Single edits to a minibinder against a Kiloniella spongiae MEKHLA domain-containing protein

The target was a MEKHLA domain-containing protein from Kiloniella spongiae, possibly a single domain of it.

Target sequence: MISEFQEQHAKRLIESFMAVTGKDLITSHEGVREQDTPKINIPKKNIPEKNIFAKSKSVGQQLFEAPFVVVSHNGGDDPILNYGNLAALDLWEMRWEDFTRTPSRKTAEPEFRDDRAVMLKQAKEKGYFDNYTGIRISRSGKRFLIKKAIIWTVPPVIGSKDLDAQKNGQAATFSSWAYLDE

Starting minibinder sequence: SSLKAFMRNMTIEQLKDDIDYIEELIERLENDPDSSEKDIQDWKEILEDLKIVYAEKIARQNQ

In silico complex, binder last:
Amino acid sequence: MISEFQEQHAKRLIESFMAVTGKDLITSHEGVREQDTPKINIPKKNIPEKNIFAKSKSVGQQLFEAPFVVVSHNGGDDPILNYGNLAALDLWEMRWEDFTRTPSRKTAEPEFRDDRAVMLKQAKEKGYFDNYTGIRISRSGKRFLIKKAIIWTVPPVIGSKDLDAQKNGQAATFSSWAYLDE
Amino acid sequence: SSLKAFMRNMTIEQLKDDIDYIEELIERLENDPDSSEKDIQDWKEILEDLKIVYAEKIARQNQ
Repeated sequence: MISEFQEQHAKRLIESFMAVTGKDLITSHEGVREQDTPKINIPKKNIPEKNIFAKSKSVGQQLFEAPFVVVSHNGGDDPILNYGNLAALDLWEMRWEDFTRTPSRKTAEPEFRDDRAVMLKQAKEKGYFDNYTGIRISRSGKRFLIKKAIIWTVPPVIGSKDLDAQKNGQAATFSSWAYLDE
Repeated sequence: SSLKAFMRNMTIEQLKDDIDYIEELIERLENDPDSSEKDIQDWKEILEDLKIVYAEKIARQNQ
């Protein structure tokens, strides 16, 4: 079972992703196709029992178990990772407790300045960045190149006792990576 | 702005480096008769926002 924070933060991630991209984060990566939404059925009383069980899983649990990576950090001056779904925890080789105490900078290699300039130009035009490539570093030191990542701003949690949560954070999501050798 | 939100997730070193890079880029574009005035203005707006965020981070670092 996921924590109350994991549930609430997943909703913040999903809502902020929708606000900037117009897409549903849960379905954004993937093999789930919208083309075959069940055609309407008409009577309300004909809700199948299987659909009832499928709806019992919260969106927070769905995001945590999703087959793609979602990570985020808070908005402090040295941002600390504050969410990683199961795919992220596996890829970074960290337990939740260690992941959410790690400064984001310690798991990443910096981009070159011309690549950052392109990112800033796209963020100015679109409000998010949807073709990010960058190098991350797992706990055991494995370097991996993430590809086609979407990066977006997560709005502050107004009134939080955590001052860094009252600042804009940042999130990323991706489904493709390649390990770098040596 | 939402652009400054992206910039606040950058380090002071990255901000300074990008300020230097974009100042050089603007100079090159202003001397290129084929460059777009719209593009130059966009880079100038990005540069201004970078300087604002850079100054904010320097001020906090000194507290």

All structures and binding effects described here were computed from models of the complex, not measured.

The first mutant changed the binder's Leu50 to Ile. In the parent, the best design so far, this leucine in helix 3 rested against the target's Leu120. Predicted affinity was essentially unchanged, and the edit was not kept. Isoleucine only grazed Leu120, which suggested that close packing here was dispensable.

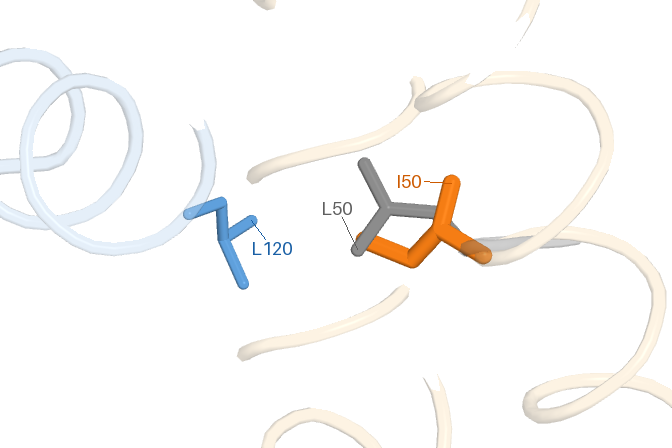
Leu50 to Ile beside the target's Leu120, with the old side chain in gray, the new one in orange and target residues in blue. Only one of the repeated predictions is pictured each time, with dashes for its possible hydrogen bonds; some don't hold up in repeat predictions, and the text doesn't count them.

Also in helix 3, Trp43 to Asp replaced a ring that lay against the target's Ala117 and Lys121. The modelled interface deteriorated sharply, and Trp43 stayed. Aspartate formed a salt bridge with Lys121 but left Ala117, and the binder's Asp42 stopped packing against Lys121. A charge pair was apparently a poor substitute for broad nonpolar cover of the target helix.

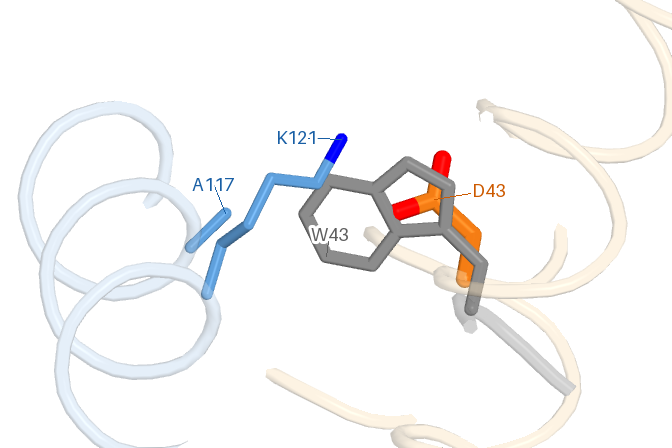
Trp43 to Asp, with the target's Ala117 and Lys121.

Asp17 to Glu lengthened an acid in helix 2 that packed against the target's Arg113 and formed salt bridges with Arg113 and Arg116. The mutant scored level with the parent and was set aside. Glutamate kept only the Arg116 bridge, and the binder's Asn9 lost contact with the target's His73. The exact pairing of this acid seemed to matter little.

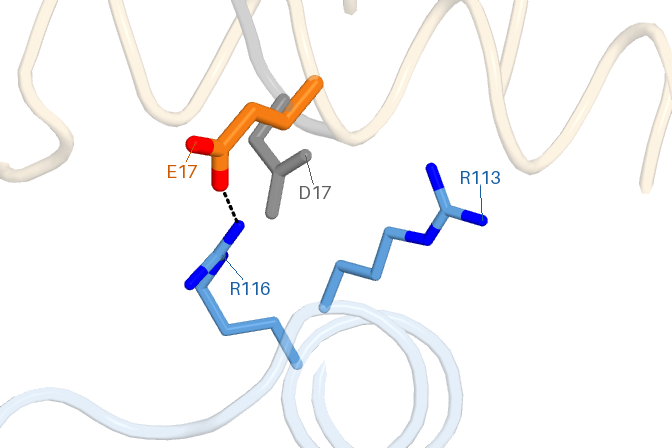
Asp17 to Glu, with the target's Arg113 and Arg116.

Arg60 to Glu reversed a charge near the end of helix 3, where the arginine touched the target's Asp77 and formed a salt bridge with it. The prediction hardly moved, so Arg60 remained. Glutamate made no lasting target contact, while the binder's Asn9 gained a hydrogen bond to the backbone of the target's Asn168. The bridge was probably worth little, or its loss was offset.

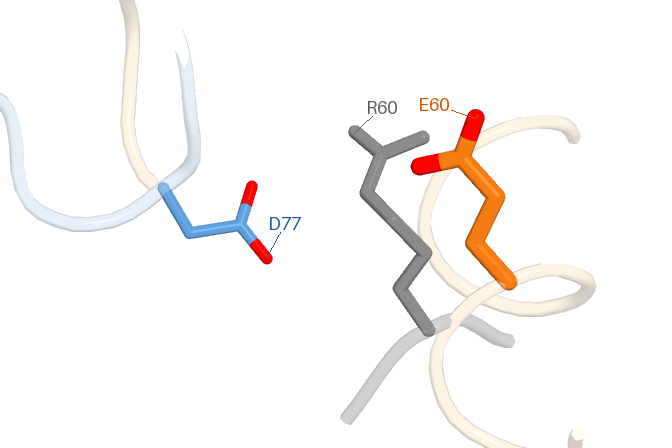
Arg60 to Glu, with the target's Asp77.

In helix 1, Leu3 to Met altered a side chain that sat against the target's Leu120, Ala123 and Lys124. This mutant came out behind in the prediction and was dropped. Methionine held on to Lys124 alone, so the branched leucine probably filled this largely nonpolar patch better than a flexible, unbranched chain.

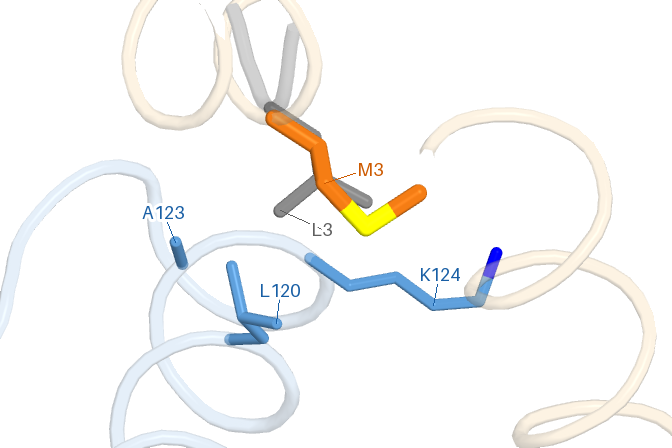
Leu3 to Met, with the target's Leu120, Ala123 and Lys124.

Asp39 to Glu extended a helix 3 acid that was paired with the target's Lys121. Predicted affinity stayed about the same, and the parent was retained. Glutamate barely reached the lysine, suggesting that this salt bridge contributed little, as is common for charge pairs exposed to water.

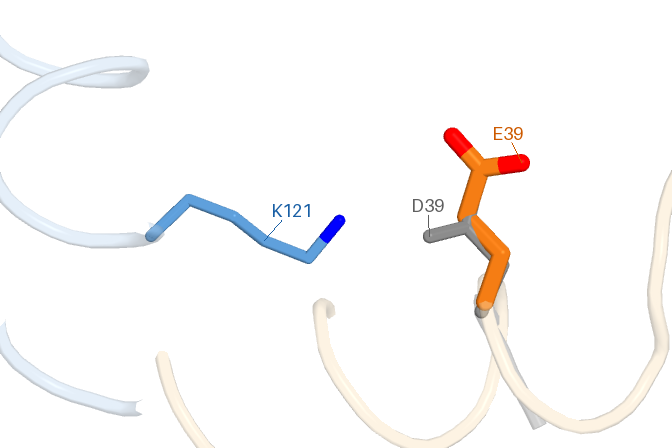
Asp39 to Glu, with the target's Lys121.

Met10 to Phe fell in the loop between the binder's helices 1 and 2, where methionine only brushed the target's Arg116 and Leu120. The modelled interface improved, and the mutant became the parent. Phenylalanine packed against Leu120, and the rigid ring probably covered this hydrophobic residue more fully. Elsewhere, the binder's Phe6 reached the target's Thr153 and its Glu24 paired with Arg113. Its Met7 left Leu120, and its Asp17 lost both its packing against Arg113 and its bridge to Arg116.

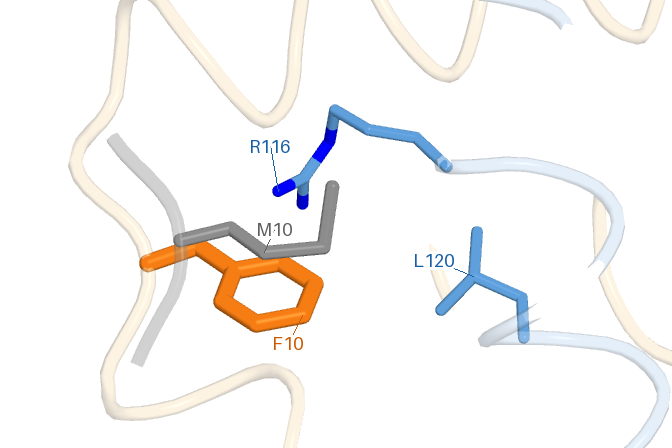
Met10 to Phe, with the target's Arg116 and Leu120.

Leu50 to Arg put a charge at a binder position that now had only slight contact with the target's Leu120. The mutant scored far below the parent and was discarded. The model could not place it on the target with confidence, so no new contacts could be read. Since isoleucine had been tolerated, the position probably needed a nonpolar residue, whether to support the binder's fold or to keep positive charge away from Leu120 and the target's nearby Arg116.

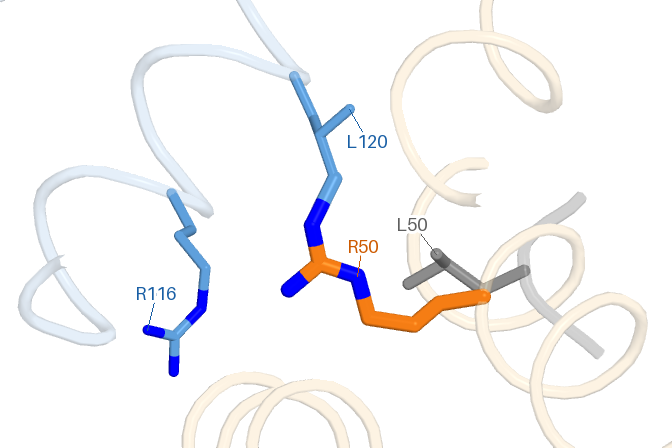
Leu50 to Arg, with the target's Arg116 and Leu120.

Lys57 to Glu changed a helix 3 residue that formed a salt bridge with the target's Asp77. Predicted affinity was lower, and Lys57 was kept. The new acid lay close to Asp77, probably turning attraction into repulsion, whereas glutamate at position 60 had made no such approach. Helix 1 also shifted its contacts: Phe6 traded the target's Phe129, Trp152 and Thr153 for Met119, Met7 returned to Leu120, and Asn9 hydrogen-bonded to the backbone of Gly169.

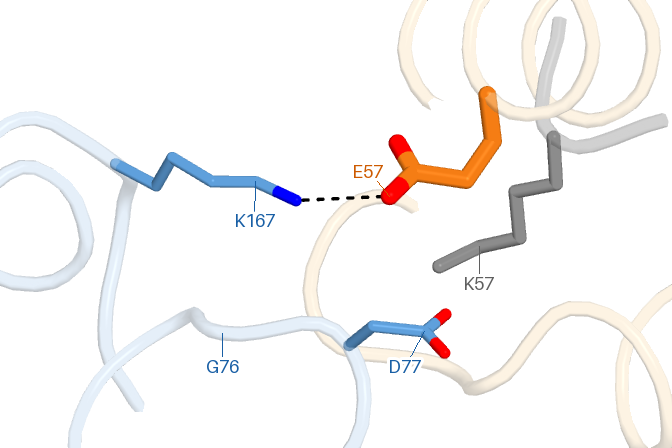
Lys57 to Glu, with the target's Gly76, Asp77 and Lys167.

Asp42 to Ser shortened a helix 3 residue that packed against the target's Lys121 and Lys124 and lay near the like-charged Glu125. The mutant came out even in the prediction and was not carried forward. Serine scarcely touched either lysine, and relief of the repulsion may have balanced the lost packing.

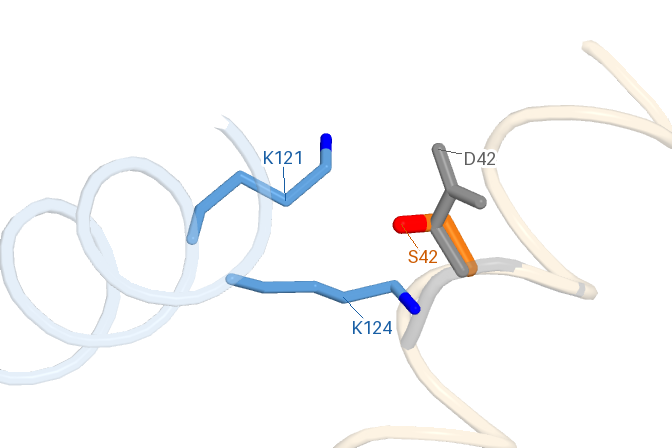
Asp42 to Ser, with the target's Lys121 and Lys124.

One helical turn along, Ile46 to Met replaced a residue in contact with the target's Leu120, Lys121 and Lys124. The mutant fell far behind in the prediction, and Ile46 remained. Methionine touched the same residues, although the binder's Asp42 came away from both lysines and its Phe6 from Thr153. These contacts did not readily explain so large a loss; the longer, unbranched chain may have fitted poorly between the helices.

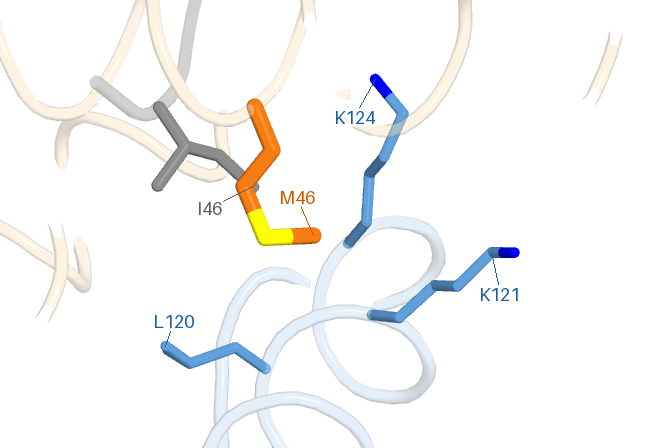
Ile46 to Met, with the target's Leu120, Lys121 and Lys124.

Gln14 to Trp placed a large ring in helix 2, where glutamine lay against the target's Arg116. The modelled interface deteriorated, and the edit was dropped. Tryptophan kept Arg116 and reached the target's Pro110, while the binder's Leu3 and Met7 gained contact with Leu120 and its Ser2 with Thr153. However, the binder's Phe6 left Phe129 and Thr153, and its Glu24 lost the bridge to Arg113. The added bulk may have displaced the binder from a better fit.

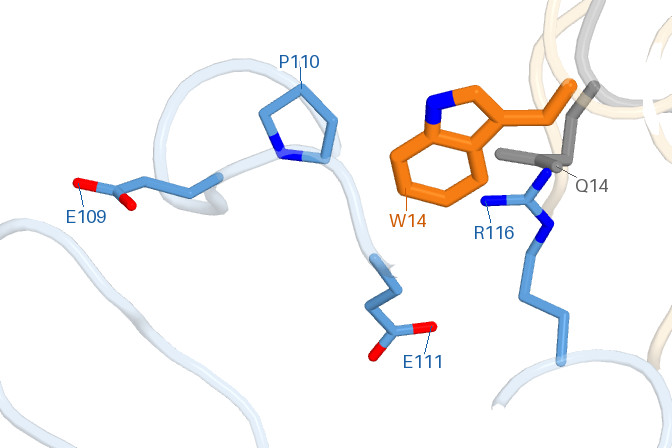
Gln14 to Trp, with the target's Glu109, Pro110, Glu111 and Arg116.

Asp18 to Glu added one methylene to a helix 2 acid that formed a salt bridge with the target's Arg116. Predicted affinity was much lower, so Asp18 stayed. Glutamate packed against Arg116 without the bridge and hydrogen-bonded to the backbone of the target's Ala117. The binder's Asp17 lost its bridge to Arg113, and its Tyr21 lost contact with Arg113 and Asp114, despite new packing by Met7 and Phe10. The longer acid apparently upset the seating of helix 2.

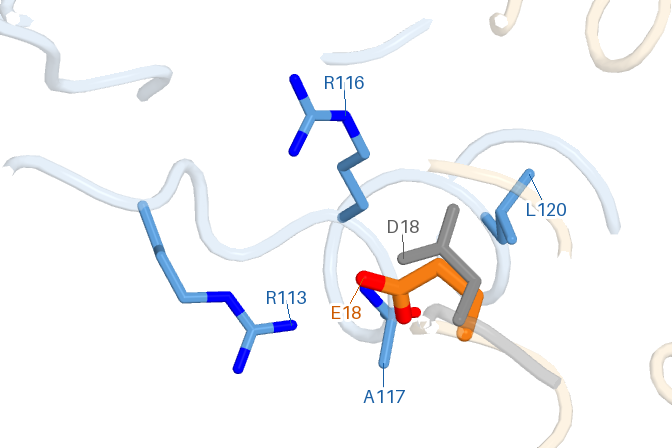
Asp18 to Glu, with the target's Arg113, Arg116, Ala117 and Leu120.

Asp20 to Glu lengthened another helix 2 acid, one that only grazed the target's Arg113. The mutant scored about the same as the parent and was not kept. Glutamate did form a salt bridge with Arg113, but the binder's Asp17 and Glu24 already paired with that arginine, which probably left little to gain.

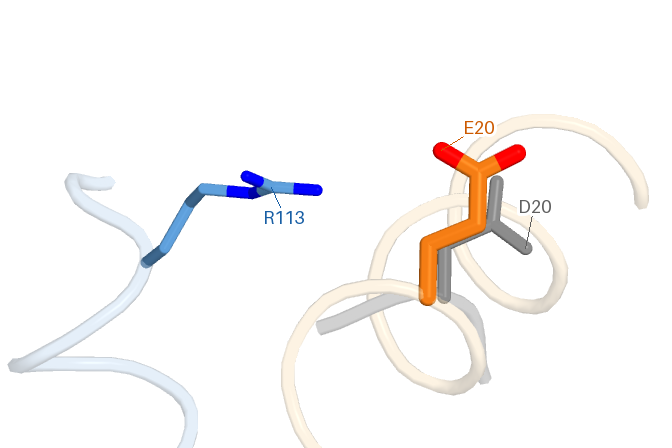
Asp20 to Glu, with the target's Arg113.

At the end of helix 1, Asn9 to Ala removed an amide that touched the target's His73 and Pro79 and hydrogen-bonded to the backbone of Asn168. This mutant came out ahead in the prediction and became the parent. Alanine packed against the target's Gln170. The binder's Phe6 and Phe10 gained contact with Met119 and its Met7 with Leu120, while Phe6 left Phe129, Trp152 and Thr153. The small, helix-favoring residue may have let helix 1 settle more comfortably. Phe6 had moved similarly in the Lys57 mutant, so that shift alone did not account for the gain.

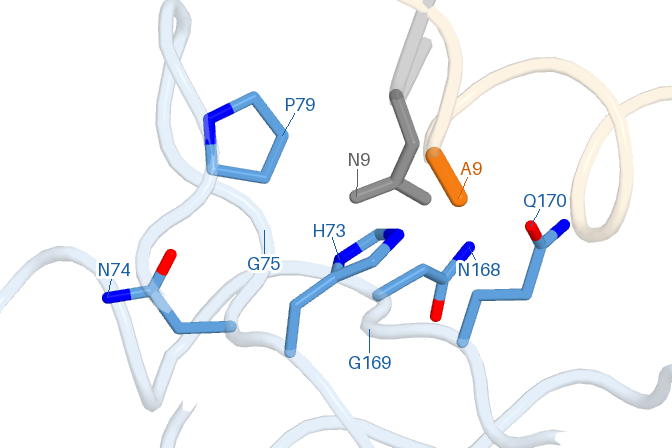
Asn9 to Ala, with the target's His73, Asn74, Gly75, Pro79, Asn168, Gly169 and Gln170.

Glu45 to Lys reversed a helix 3 charge that was paired with the target's Lys124. The modelled interface was about as good as before, and the parent stood. The new lysine lay against Lys124, while the binder's Asp42 switched from packing against that residue to a salt bridge, probably compensating for the lost one. The binder's Phe6 also gained contact with Tyr128.

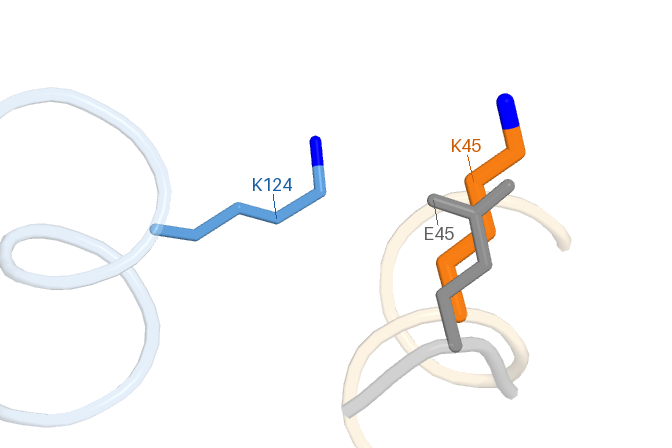
Glu45 to Lys, with the target's Lys124.

Ile46 to Leu rearranged the branching of the binder side chain that met the target's Leu120, Lys121 and Lys124. Predicted affinity did not appreciably change, and isoleucine was retained. Leucine packed only against Leu120. The binder's Phe6 moved from the target's Met119 and Ala123 to Gly127, Tyr128 and Phe129, and its Leu3 left Ala123. Taken with the methionine result, this suggested that a compact, branched shape mattered more than touching the lysines.

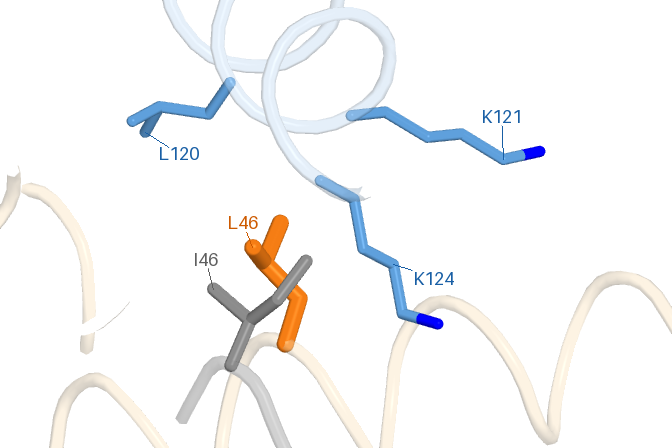
Ile46 to Leu, with the target's Leu120, Lys121 and Lys124.

Thr11 to Ser removed a methyl group from the loop before helix 2, where threonine lightly touched the target's Asp77 and Pro79. The mutant scored above the parent and replaced it. Serine made only faint contact with Asp77, Asp78 and Pro79, but the binder's neighboring Ile12 now packed against Asp77. The smaller residue probably allowed a closer approach to this target loop.

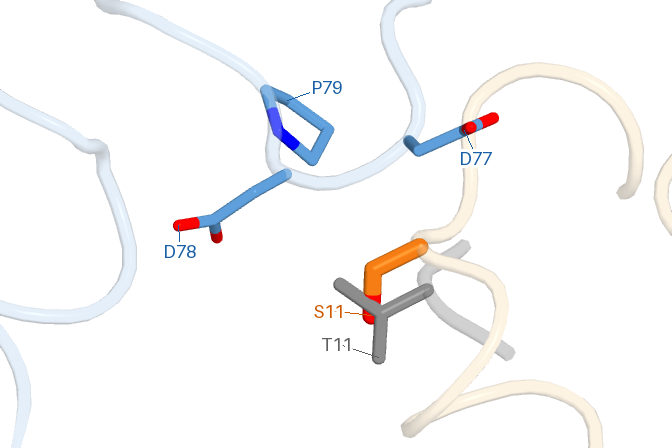
Thr11 to Ser, with the target's Asp77, Asp78 and Pro79.

This mutant was the best design overall, carrying Met10 to Phe, Asn9 to Ala and Thr11 to Ser. It scored far above the starting design, and its interface was predicted with confidence. In the model, backbone hydrogen bonds linked the binder's Ile12 to the target's Asp77 and its Phe6 to Thr153.

Final minibinder sequence: SSLKAFMRAFSIEQLKDDIDYIEELIERLENDPDSSEKDIQDWKEILEDLKIVYAEKIARQNQ

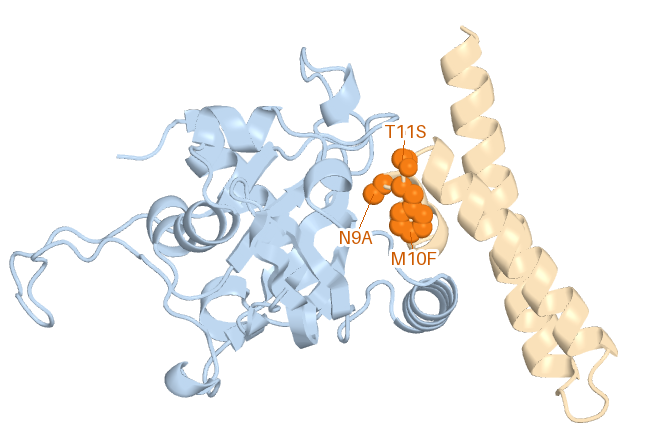
The final complex, with the target in pale blue, the binder in pale orange and the side chains that differ from the start as orange spheres.

Overall, the predictions favored nonpolar cover of the target helix from Ala117 to Lys124, centered on Leu120. On the binder, this meant phenylalanine at position 10, leucine at 3, tryptophan at 43, a branched aliphatic residue at 46 and a nonpolar one at 50. Beside the target's loops, they favored the small Ala9 and Ser11. The charges that appeared to matter most were the short Asp18 facing the target's Arg116 and Lys57 near its Asp77. The binder's Phe6, Met7 and Tyr21 also lined the interface but were never varied, and its positions 17, 20, 39, 42, 45 and 60 tolerated the edits tried. The predictions disfavored methionine at binder positions 3 and 46, a bulky ring at 14, a longer acid at 18, an acid at 43 or 57, and arginine at 50. A new salt bridge alone was not enough to raise predicted affinity.